# Editing an antibody Fv against an HxlR-family regulator

The target was a bacterial transcriptional regulator of the HxlR family.

Target sequence: MATQQKSLCPINLALEVFGDRWSLLIVRDMMFAGKRHFREFLQSEEGISSNILTERLGKLVECGVLGKTDDPTHKQKAIYSLTPMGIDLLPVVTQIGIWGRKHTAATKASGAPAAALEKGGPPLQKKMRASLRKAHLGRADTA

Starting Fv, with each chain numbered sequentially: VH: QVQLQQSGAELVKPGASVKLSCKASGYTFTSHSMYWVKQRPGQGLEWIGEILPRSGLTNFNEKFKSKATLTVDKSSSTAYMQLSSLTSEDSAVYYCTRSLSSEYWGQGTLVTVSA VL: DIQMTQSPASLSVSVGETVTITCRASENIFLNLAWYQQKQGKSPQLLVYAALILADGVPSRFSGSGSGTQYSLKINSLQSEDFGSYYCQHHLGGRVTFGGGTKLEIK

In silico complex, binder last:
Amino acid sequence: MATQQKSLCPINLALEVFGDRWSLLIVRDMMFAGKRHFREFLQSEEGISSNILTERLGKLVECGVLGKTDDPTHKQKAIYSLTPMGIDLLPVVTQIGIWGRKHTAATKASGAPAAALEKGGPPLQKKMRASLRKAHLGRADTA
Amino acid sequence: QVQLQQSGAELVKPGASVKLSCKASGYTFTSHSMYWVKQRPGQGLEWIGEILPRSGLTNFNEKFKSKATLTVDKSSSTAYMQLSSLTSEDSAVYYCTRSLSSEYWGQGTLVTVSA
Amino acid sequence: DIQMTQSPASLSVSVGETVTITCRASENIFLNLAWYQQKQGKSPQLLVYAALILADGVPSRFSGSGSGTQYSLKINSLQSEDFGSYYCQHHLGGRVTFGGGTKLEIK
């Protein structure tokens, strides 16, 4: 699918991927809440509708942020996985959470995974990335 | 100030049903999940389920899926839990709590199932 | 489902001592762990969320640590008001499980 010619600024190009209301919330839920199935994503406090969720998951798969596979135990229940490209969004989601906790009316518990990763620093962030790779790519934790 | 006010103690007979309430105030009711937790006397905490007030979507601990029914009334900012086919195993304190990892809990409702 | 093993089940200690309570999950829970304190006859009160973050108003003698499958709550210089029951709680994939609890008693 060809897209209209736009600014080649890397920030602009990244926003074409995840600059909407919902894409990073879906990624957040996969990274920090362990969500993998459509019904689980609907259980967000932000209240995404099923129509919007369908469209956003499709976009994220098409863009290469997510992969979609059949659930080996339930063929009618697709499993969504972060790709390596998707896992690279961990620092992005973390920094958005840190910014939101500092500058908005976020509740104390909101953005808690980002605050925990900030507190734990690079060693904890590295462990989190390795855990995501194992869970979503089927790889053992590597240094 | 966030408050979760639960309904008063219930004394009920085996086989009956009871409907417990949790009235929320001090925040936007539809912005947060409501969770229900059981605690039998002298025992630990057990998650029953959750409800999203905006949509009415529920998610249950499988153990309680046929025991508990969760509903909300958005106009009164009140969450409800109905417990059916009561037995002595259902005698407990039941709490409501807002969102995961919550600072805000109701005061608990004691349910006593006695013949 | 994810199994949560909390230990010890009970602990008898003196004021001023340091206590560590542990929770082990049967699989990685990605820091989705909270610690609660419960005084007899009262609602649980949040101490720690996201494994590491102290809730507002909780004294700094409390701290949470861990990652992956192993998590701990530490209480330095135990005070008389710290006696009661403690529970860990995981929340991952739309599931919530509490640990079996630890009763902390005066020696």

All structures and binding outcomes here were computed, and none was measured experimentally.

## Variant 1

Heavy-chain S33A and L52G came with light-chain N28G. Ser33 (CDR-H1) had hydrogen-bonded through its backbone to target Glu45, Leu52 (CDR-H2) had rested against target Gln43, Ser44 and Glu45, and Asn28 (CDR-L1) had hydrogen-bonded to target Ser131.

The combination was predicted to reduce affinity sharply, and the start remained the running best. No reliable complex emerged. Trimming side chains at separate patches may have removed too much support.

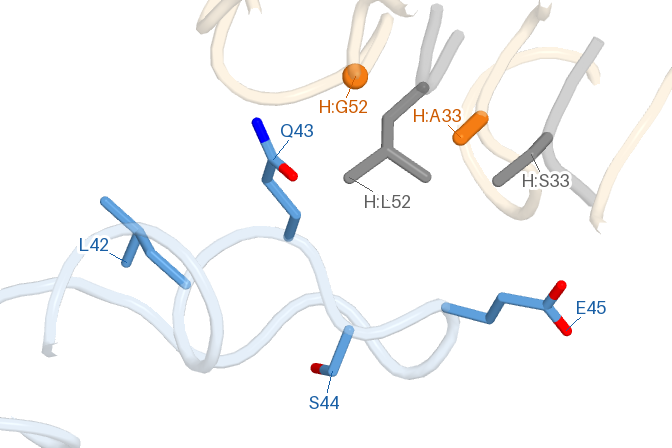
Heavy-chain L52G and S33A near target Leu42 to Glu45, with old side chains gray, new ones orange and target residues blue. Only one of the repeated predictions is pictured each time, with dashes for its possible hydrogen bonds; the text follows the consensus of the predictions, so the two can differ.

## Variant 2

Light-chain L92F replaced a CDR-L3 leucine that lay against target Ala33 and Gly34.

With this edit, the complex was predicted to be more stable, making it the running best. Phe92 kept both neighbours, and light-chain Phe30 gained contact with target Leu132. A flat ring probably covered these small residues better than leucine had.

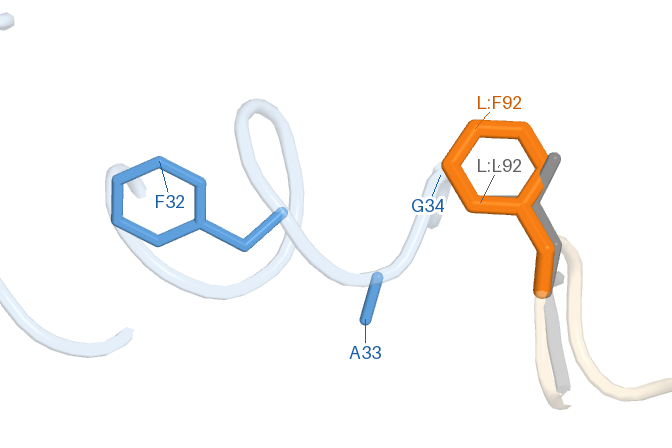
Light-chain L92F beside target Phe32, Ala33 and Gly34.

## Variant 3

Heavy-chain R54K changed a CDR-H2 arginine that hydrogen-bonded to the backbone of target Glu45.

Predicted affinity hardly moved, so the edit was not kept. Lys54 only grazed target Glu46, while heavy-chain Thr58 gained a backbone hydrogen bond to target Arg39. Either the lost bond mattered little or the new one compensated.

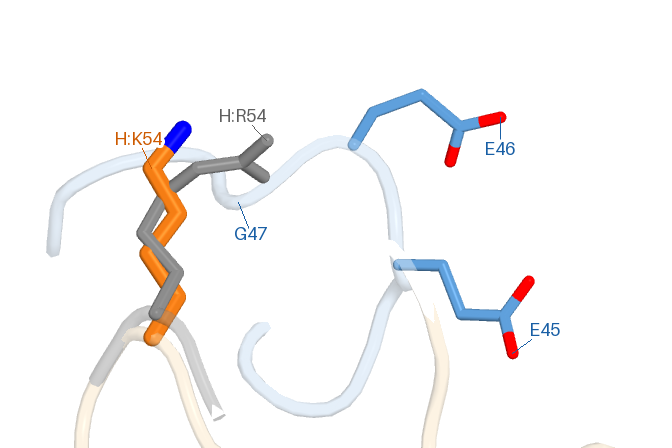
Heavy-chain R54K near target Glu45, Glu46 and Gly47.

## Variant 4

Heavy-chain S31N and S33N were combined with light-chain G93A. Ser31 had only brushed target Glu45, Ser33 had contacted it and bonded to it through the backbone, and Gly93 had shared a backbone hydrogen bond with target Ala33.

Predicted binding improved, and all three edits entered the running best. Asn33 kept the Glu45 bond and added hydrogen bonds to the side chain and backbone of target Gln43. Asn31 and Ala93 behaved like their predecessors. Asparagine's amide, both donor and acceptor, was a plausible source of the gain, though it was not tested alone.

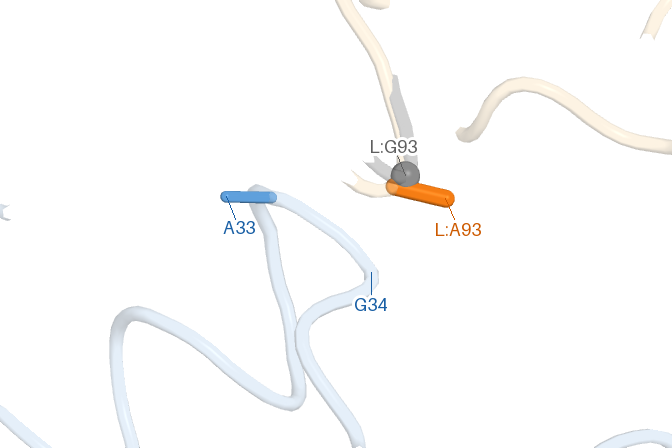
Light-chain G93A beside target Ala33 and Gly34.

## Variant 5

Next came heavy-chain N33Y and R54K with light-chain I53Y. Asn33 had bonded to target Gln43 and Glu45, Arg54 to the Glu45 backbone, and Ile53 (CDR-L2) had sat against target Ala115 and Ala116.

Modelled binding worsened greatly, and the variant was discarded. It gave no dependable pose. Since R54K alone had been neutral, the bulky tyrosines were the likelier cause, perhaps through crowding.

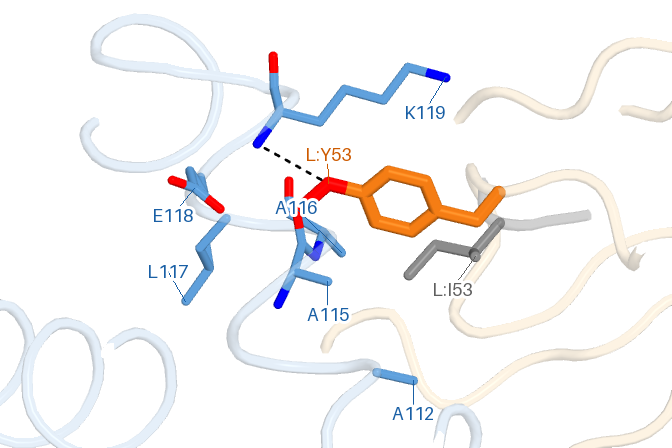
Light-chain I53Y near target Ala112 and Ala115 to Lys119.

## Variant 6

Heavy-chain S99W accompanied light-chain I53W and F92R. Ser99 (CDR-H3) had hydrogen-bonded to target Glu45, Ile53 had touched target Ala115 and Ala116, and Phe92 had covered target Ala33 and Gly34.

The predicted hold on the target loosened markedly, and nothing was kept. Trp99 found no lasting contact, Trp53 reached target Arg101, Ala115 and Lys119, and Arg92 stayed on Ala33 and Gly34. Light-chain Asp56 stopped packing against target Lys108. Oversized rings, or a charge on a nonpolar patch, could each have contributed.

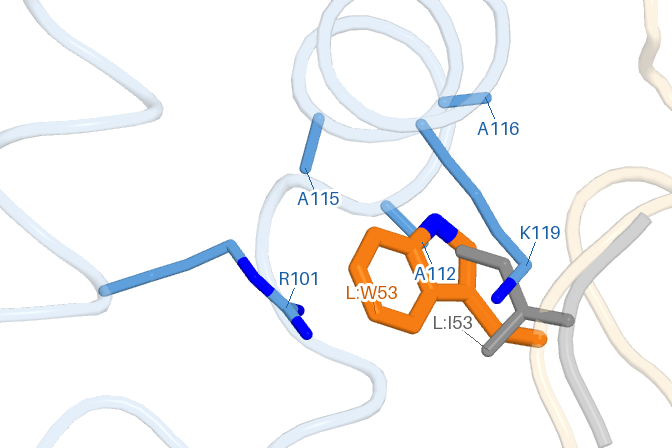
Light-chain I53W among target Arg101, Ala112, Ala115, Ala116 and Lys119.

## Variant 7

This variant carried heavy-chain L52D and light-chain N28D, N32V and L52Q. Heavy-chain Leu52 had skimmed the target around Gln43 to Glu45. In the light chain, Asn28 had bonded to target Ser131, Asn32 to the backbone of target Phe32, and Leu52 had contacted target Ala116 and Lys119.

The set was strongly affinity-reducing in the prediction and was dropped. With no trustworthy pose, the reasons were conjectural: Asp52 would bring negative charge near Glu45, and valine's side chain cannot hydrogen-bond.

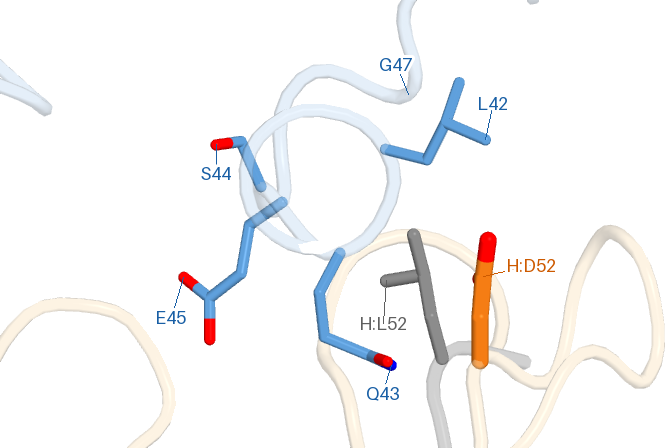
Heavy-chain L52D, overlaid on the earlier design's pose, near target Leu42 to Glu45 and Gly47.

## Variant 8

Heavy-chain R54E and S101R joined light-chain F30W and A93N. Arg54 had bonded to the backbone of target Glu45, and Ser101 had grazed target Ala109. Phe30 had nestled against target Met128, Ser131 and Leu132, while Ala93 had bonded backbone to backbone with target Ala33.

The complex was predicted to be far less stable, leaving the running best unchanged. No convincing arrangement was found. Glu54 may have been repelled by target Glu45 and Glu46, but any of the edits could have been responsible.

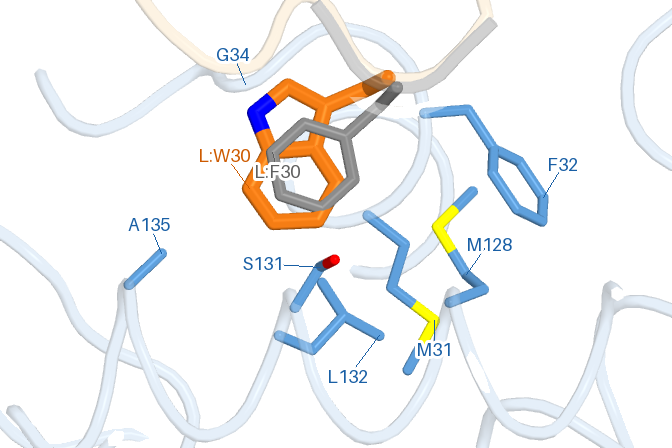
Light-chain F30W near target Met31, Phe32, Gly34, Met128, Ser131, Leu132 and Ala135.

## Variant 9

Heavy-chain R54K and S55T were paired with light-chain I53L and G94N. Arg54 had bonded to the backbone of target Glu45, and Ser55 had no regular partner. Ile53 had touched target Ala115 and Ala116, and Gly94 had barely reached target Ala33.

Predicted affinity moved upward, and this became the running best with all four edits. Lys54 retained the backbone bond this time, and Thr55 stayed unengaged. Leu53 added target Ala112, Asn94 met target Glu40, and light-chain Tyr49 gained a hydrogen bond to target Arg101. The light-chain edits seemed the likelier contributors, extending contact with little added bulk.

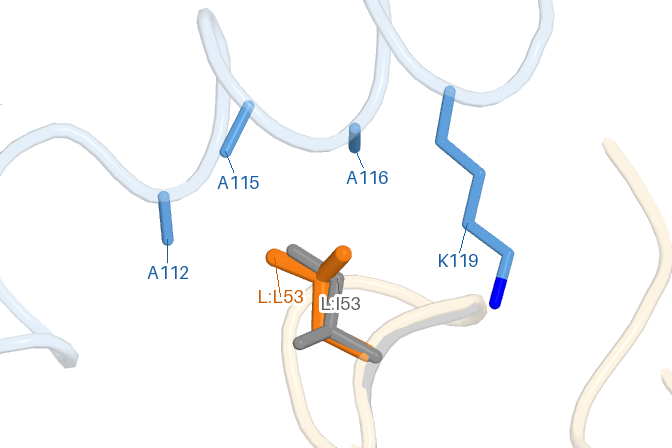
Light-chain I53L beside target Ala112, Ala115, Ala116 and Lys119.

## Variant 10

Heavy-chain S99G removed the hydroxyl from a serine that hydrogen-bonded to target Glu45.

Predicted binding held, and the running best kept its serine. Gly99 made only glancing contact with Glu45. The bond appeared dispensable, possibly because other heavy-chain residues already held that glutamate.

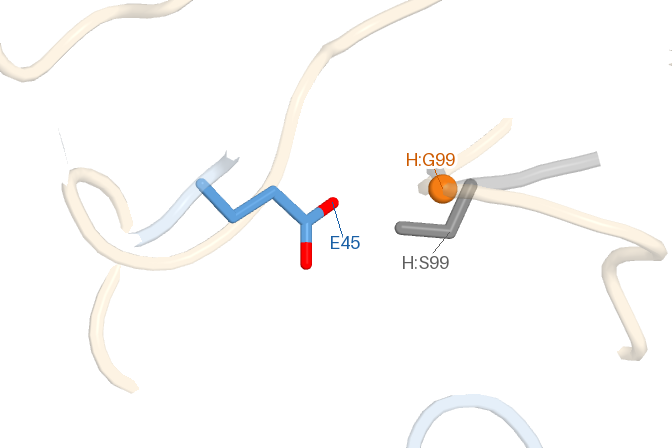
Heavy-chain S99G beside target Glu45.

## Variant 11

Heavy-chain E50Q and K54F came with light-chain N94V. Glu50 had leaned on target Gln43, Lys54 had bonded to the backbone of target Glu45, and Asn94 had touched target Glu40.

Binding worsened in the model, so the edits were set aside. Gln50 bonded to Gln43, Phe54 lay against target Gly47, and Val94 contacted target Lys35, Glu40 and Gln43. However, heavy-chain Asn33 and Leu57 each lost a hydrogen bond to Gln43. The new contacts apparently did not make up for the disturbed polar network.

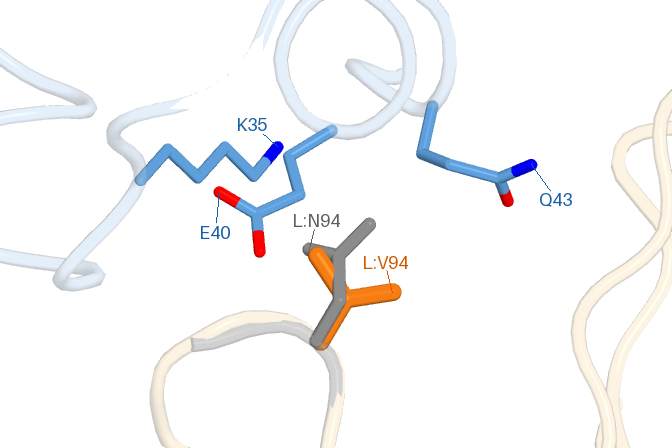
Light-chain N94V among target Lys35, Glu40 and Gln43.

## Variant 12

Heavy-chain N33L, K54R and E103G were tried with light-chain N94Q. Asn33 had bonded to target Gln43 and Glu45, and Lys54 to the Glu45 backbone. Glu103 had no consistent contact, and Asn94 had rested on target Glu40.

The predicted grip loosened, and the variant was not adopted. Leu33 kept the backbone bond to Glu45 but lost the bonds to Gln43. Arg54 shifted to target Gly47, Gly103 remained unengaged, and Gln94 added target Lys35. Since arginine at 54 had served earlier, losing the Asn33 amide was the more plausible cost.

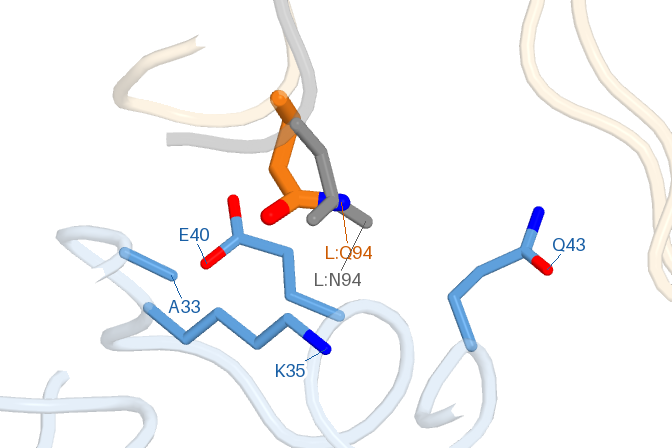
Light-chain N94Q near target Ala33, Lys35, Glu40 and Gln43.

## Variant 13

Heavy-chain T58L went with light-chain F30W and A50F. Thr58 had made a backbone hydrogen bond to target Arg39, Phe30 had contacted target Met128, Ser131 and Leu132, and Ala50 had sat on target Ala112.

These edits were predicted to reduce affinity greatly and were discarded. Leu58 merely brushed target Gln43, and Trp30 kept only Met128. Phe50 spread over target Ala112, Pro113 and Ala116, but light-chain Tyr49, Leu52 and Leu53 each lost a contact. The larger rings may have wedged close-fitting surfaces apart.

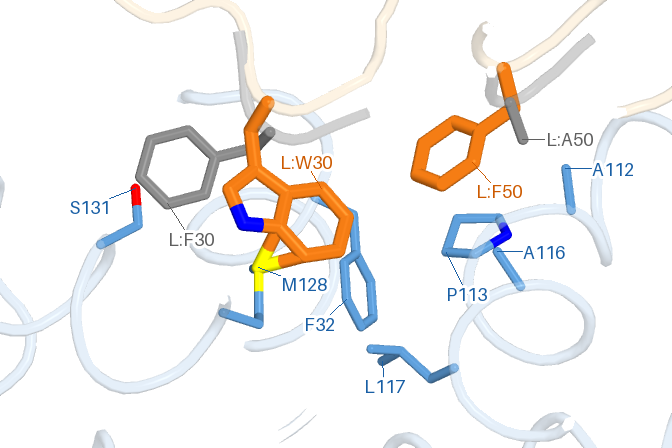
Light-chain F30W and A50F with target Phe32, Ala112, Pro113, Ala116, Leu117, Met128 and Ser131.

## Variant 14

Heavy-chain N31I and N33D accompanied light-chain A93M. Asn31 had grazed target Glu45, Asn33 had bonded to target Gln43 and Glu45, and Ala93 to the backbone of target Ala33.

The modelled complex was much less stable, and the running best stood. Ile31 remained peripheral, and Met93 kept its bond while adding target Gly34. Asp33 lost the Gln43 bonds and placed a negative charge near Glu45, and heavy-chain Lys54 lost its bond there. Charge repulsion was a likely explanation, though not an isolated one.

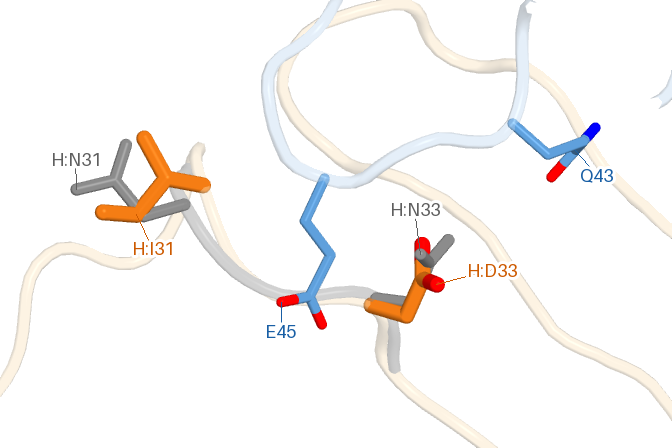
Heavy-chain N33D and N31I near target Gln43 and Glu45.

## Variant 15

Light-chain Y49S shortened a framework tyrosine that hydrogen-bonded to target Arg101 and the Lys108 backbone and lay against target Lys108 and Ala112.

Predicted affinity stayed about level, and the tyrosine was retained. Ser49 only just reached Ala112. The contacts did not explain why so much could be lost so cheaply.

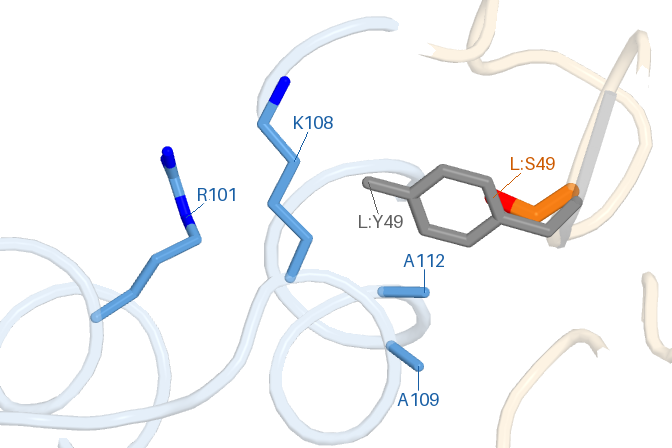
Light-chain Y49S near target Arg101, Lys108, Ala109 and Ala112.

## The final design and what the target wants

Variant 9 was the best overall, predicted to bind far better than the start, with a confidently modelled interface. It carried heavy-chain S31N, S33N, R54K and S55T and light-chain I53L, L92F, G93A and G94N.

Final sequence: VH: QVQLQQSGAELVKPGASVKLSCKASGYTFTNHNMYWVKQRPGQGLEWIGEILPKTGLTNFNEKFKSKATLTVDKSSSTAYMQLSSLTSEDSAVYYCTRSLSSEYWGQGTLVTVSA VL: DIQMTQSPASLSVSVGETVTITCRASENIFLNLAWYQQKQGKSPQLLVYAALLLADGVPSRFSGSGSGTQYSLKINSLQSEDFGSYYCQHHFANRVTFGGGTKLEIK

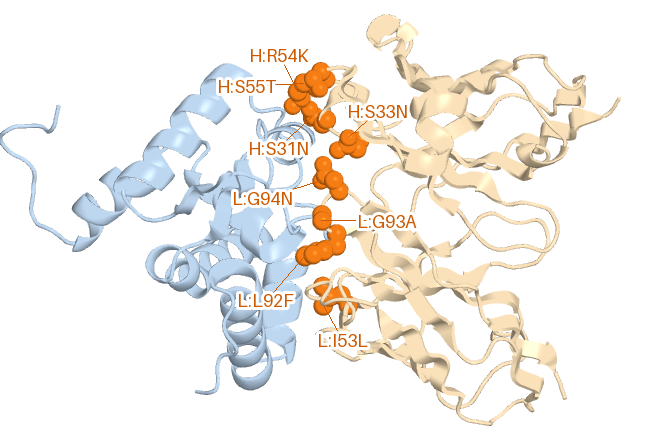
The final complex, with the target pale blue, the binder pale orange and side chains differing from the start as orange spheres.

At target Gln43 and Glu45, the predictions favored a neutral amide at heavy-chain 33 and lysine or arginine at 54, with heavy-chain Leu52 and Leu57 packing alongside. Over target Ala33 and Gly34, they favored light-chain Phe92, the only gain traced to a single edit, with Ala93 bonding through its backbone and Asn94 reaching target Glu40.

On the target helices, they favored modest nonpolar side chains: light-chain Ala50 and Leu53 against the alanines from 112 to 116, and Phe30 against Met128 and Leu132. The side-chain bonds of heavy-chain Ser99 and light-chain Tyr49 each appeared optional.

The predictions disfavored acidic residues near target Glu45, losing the hydrogen bonds to Gln43, and larger rings at heavy-chain 33 and 99 or light-chain 30, 50 and 53. All of these warnings came from combined edits, so the blame on any single position remained an inference.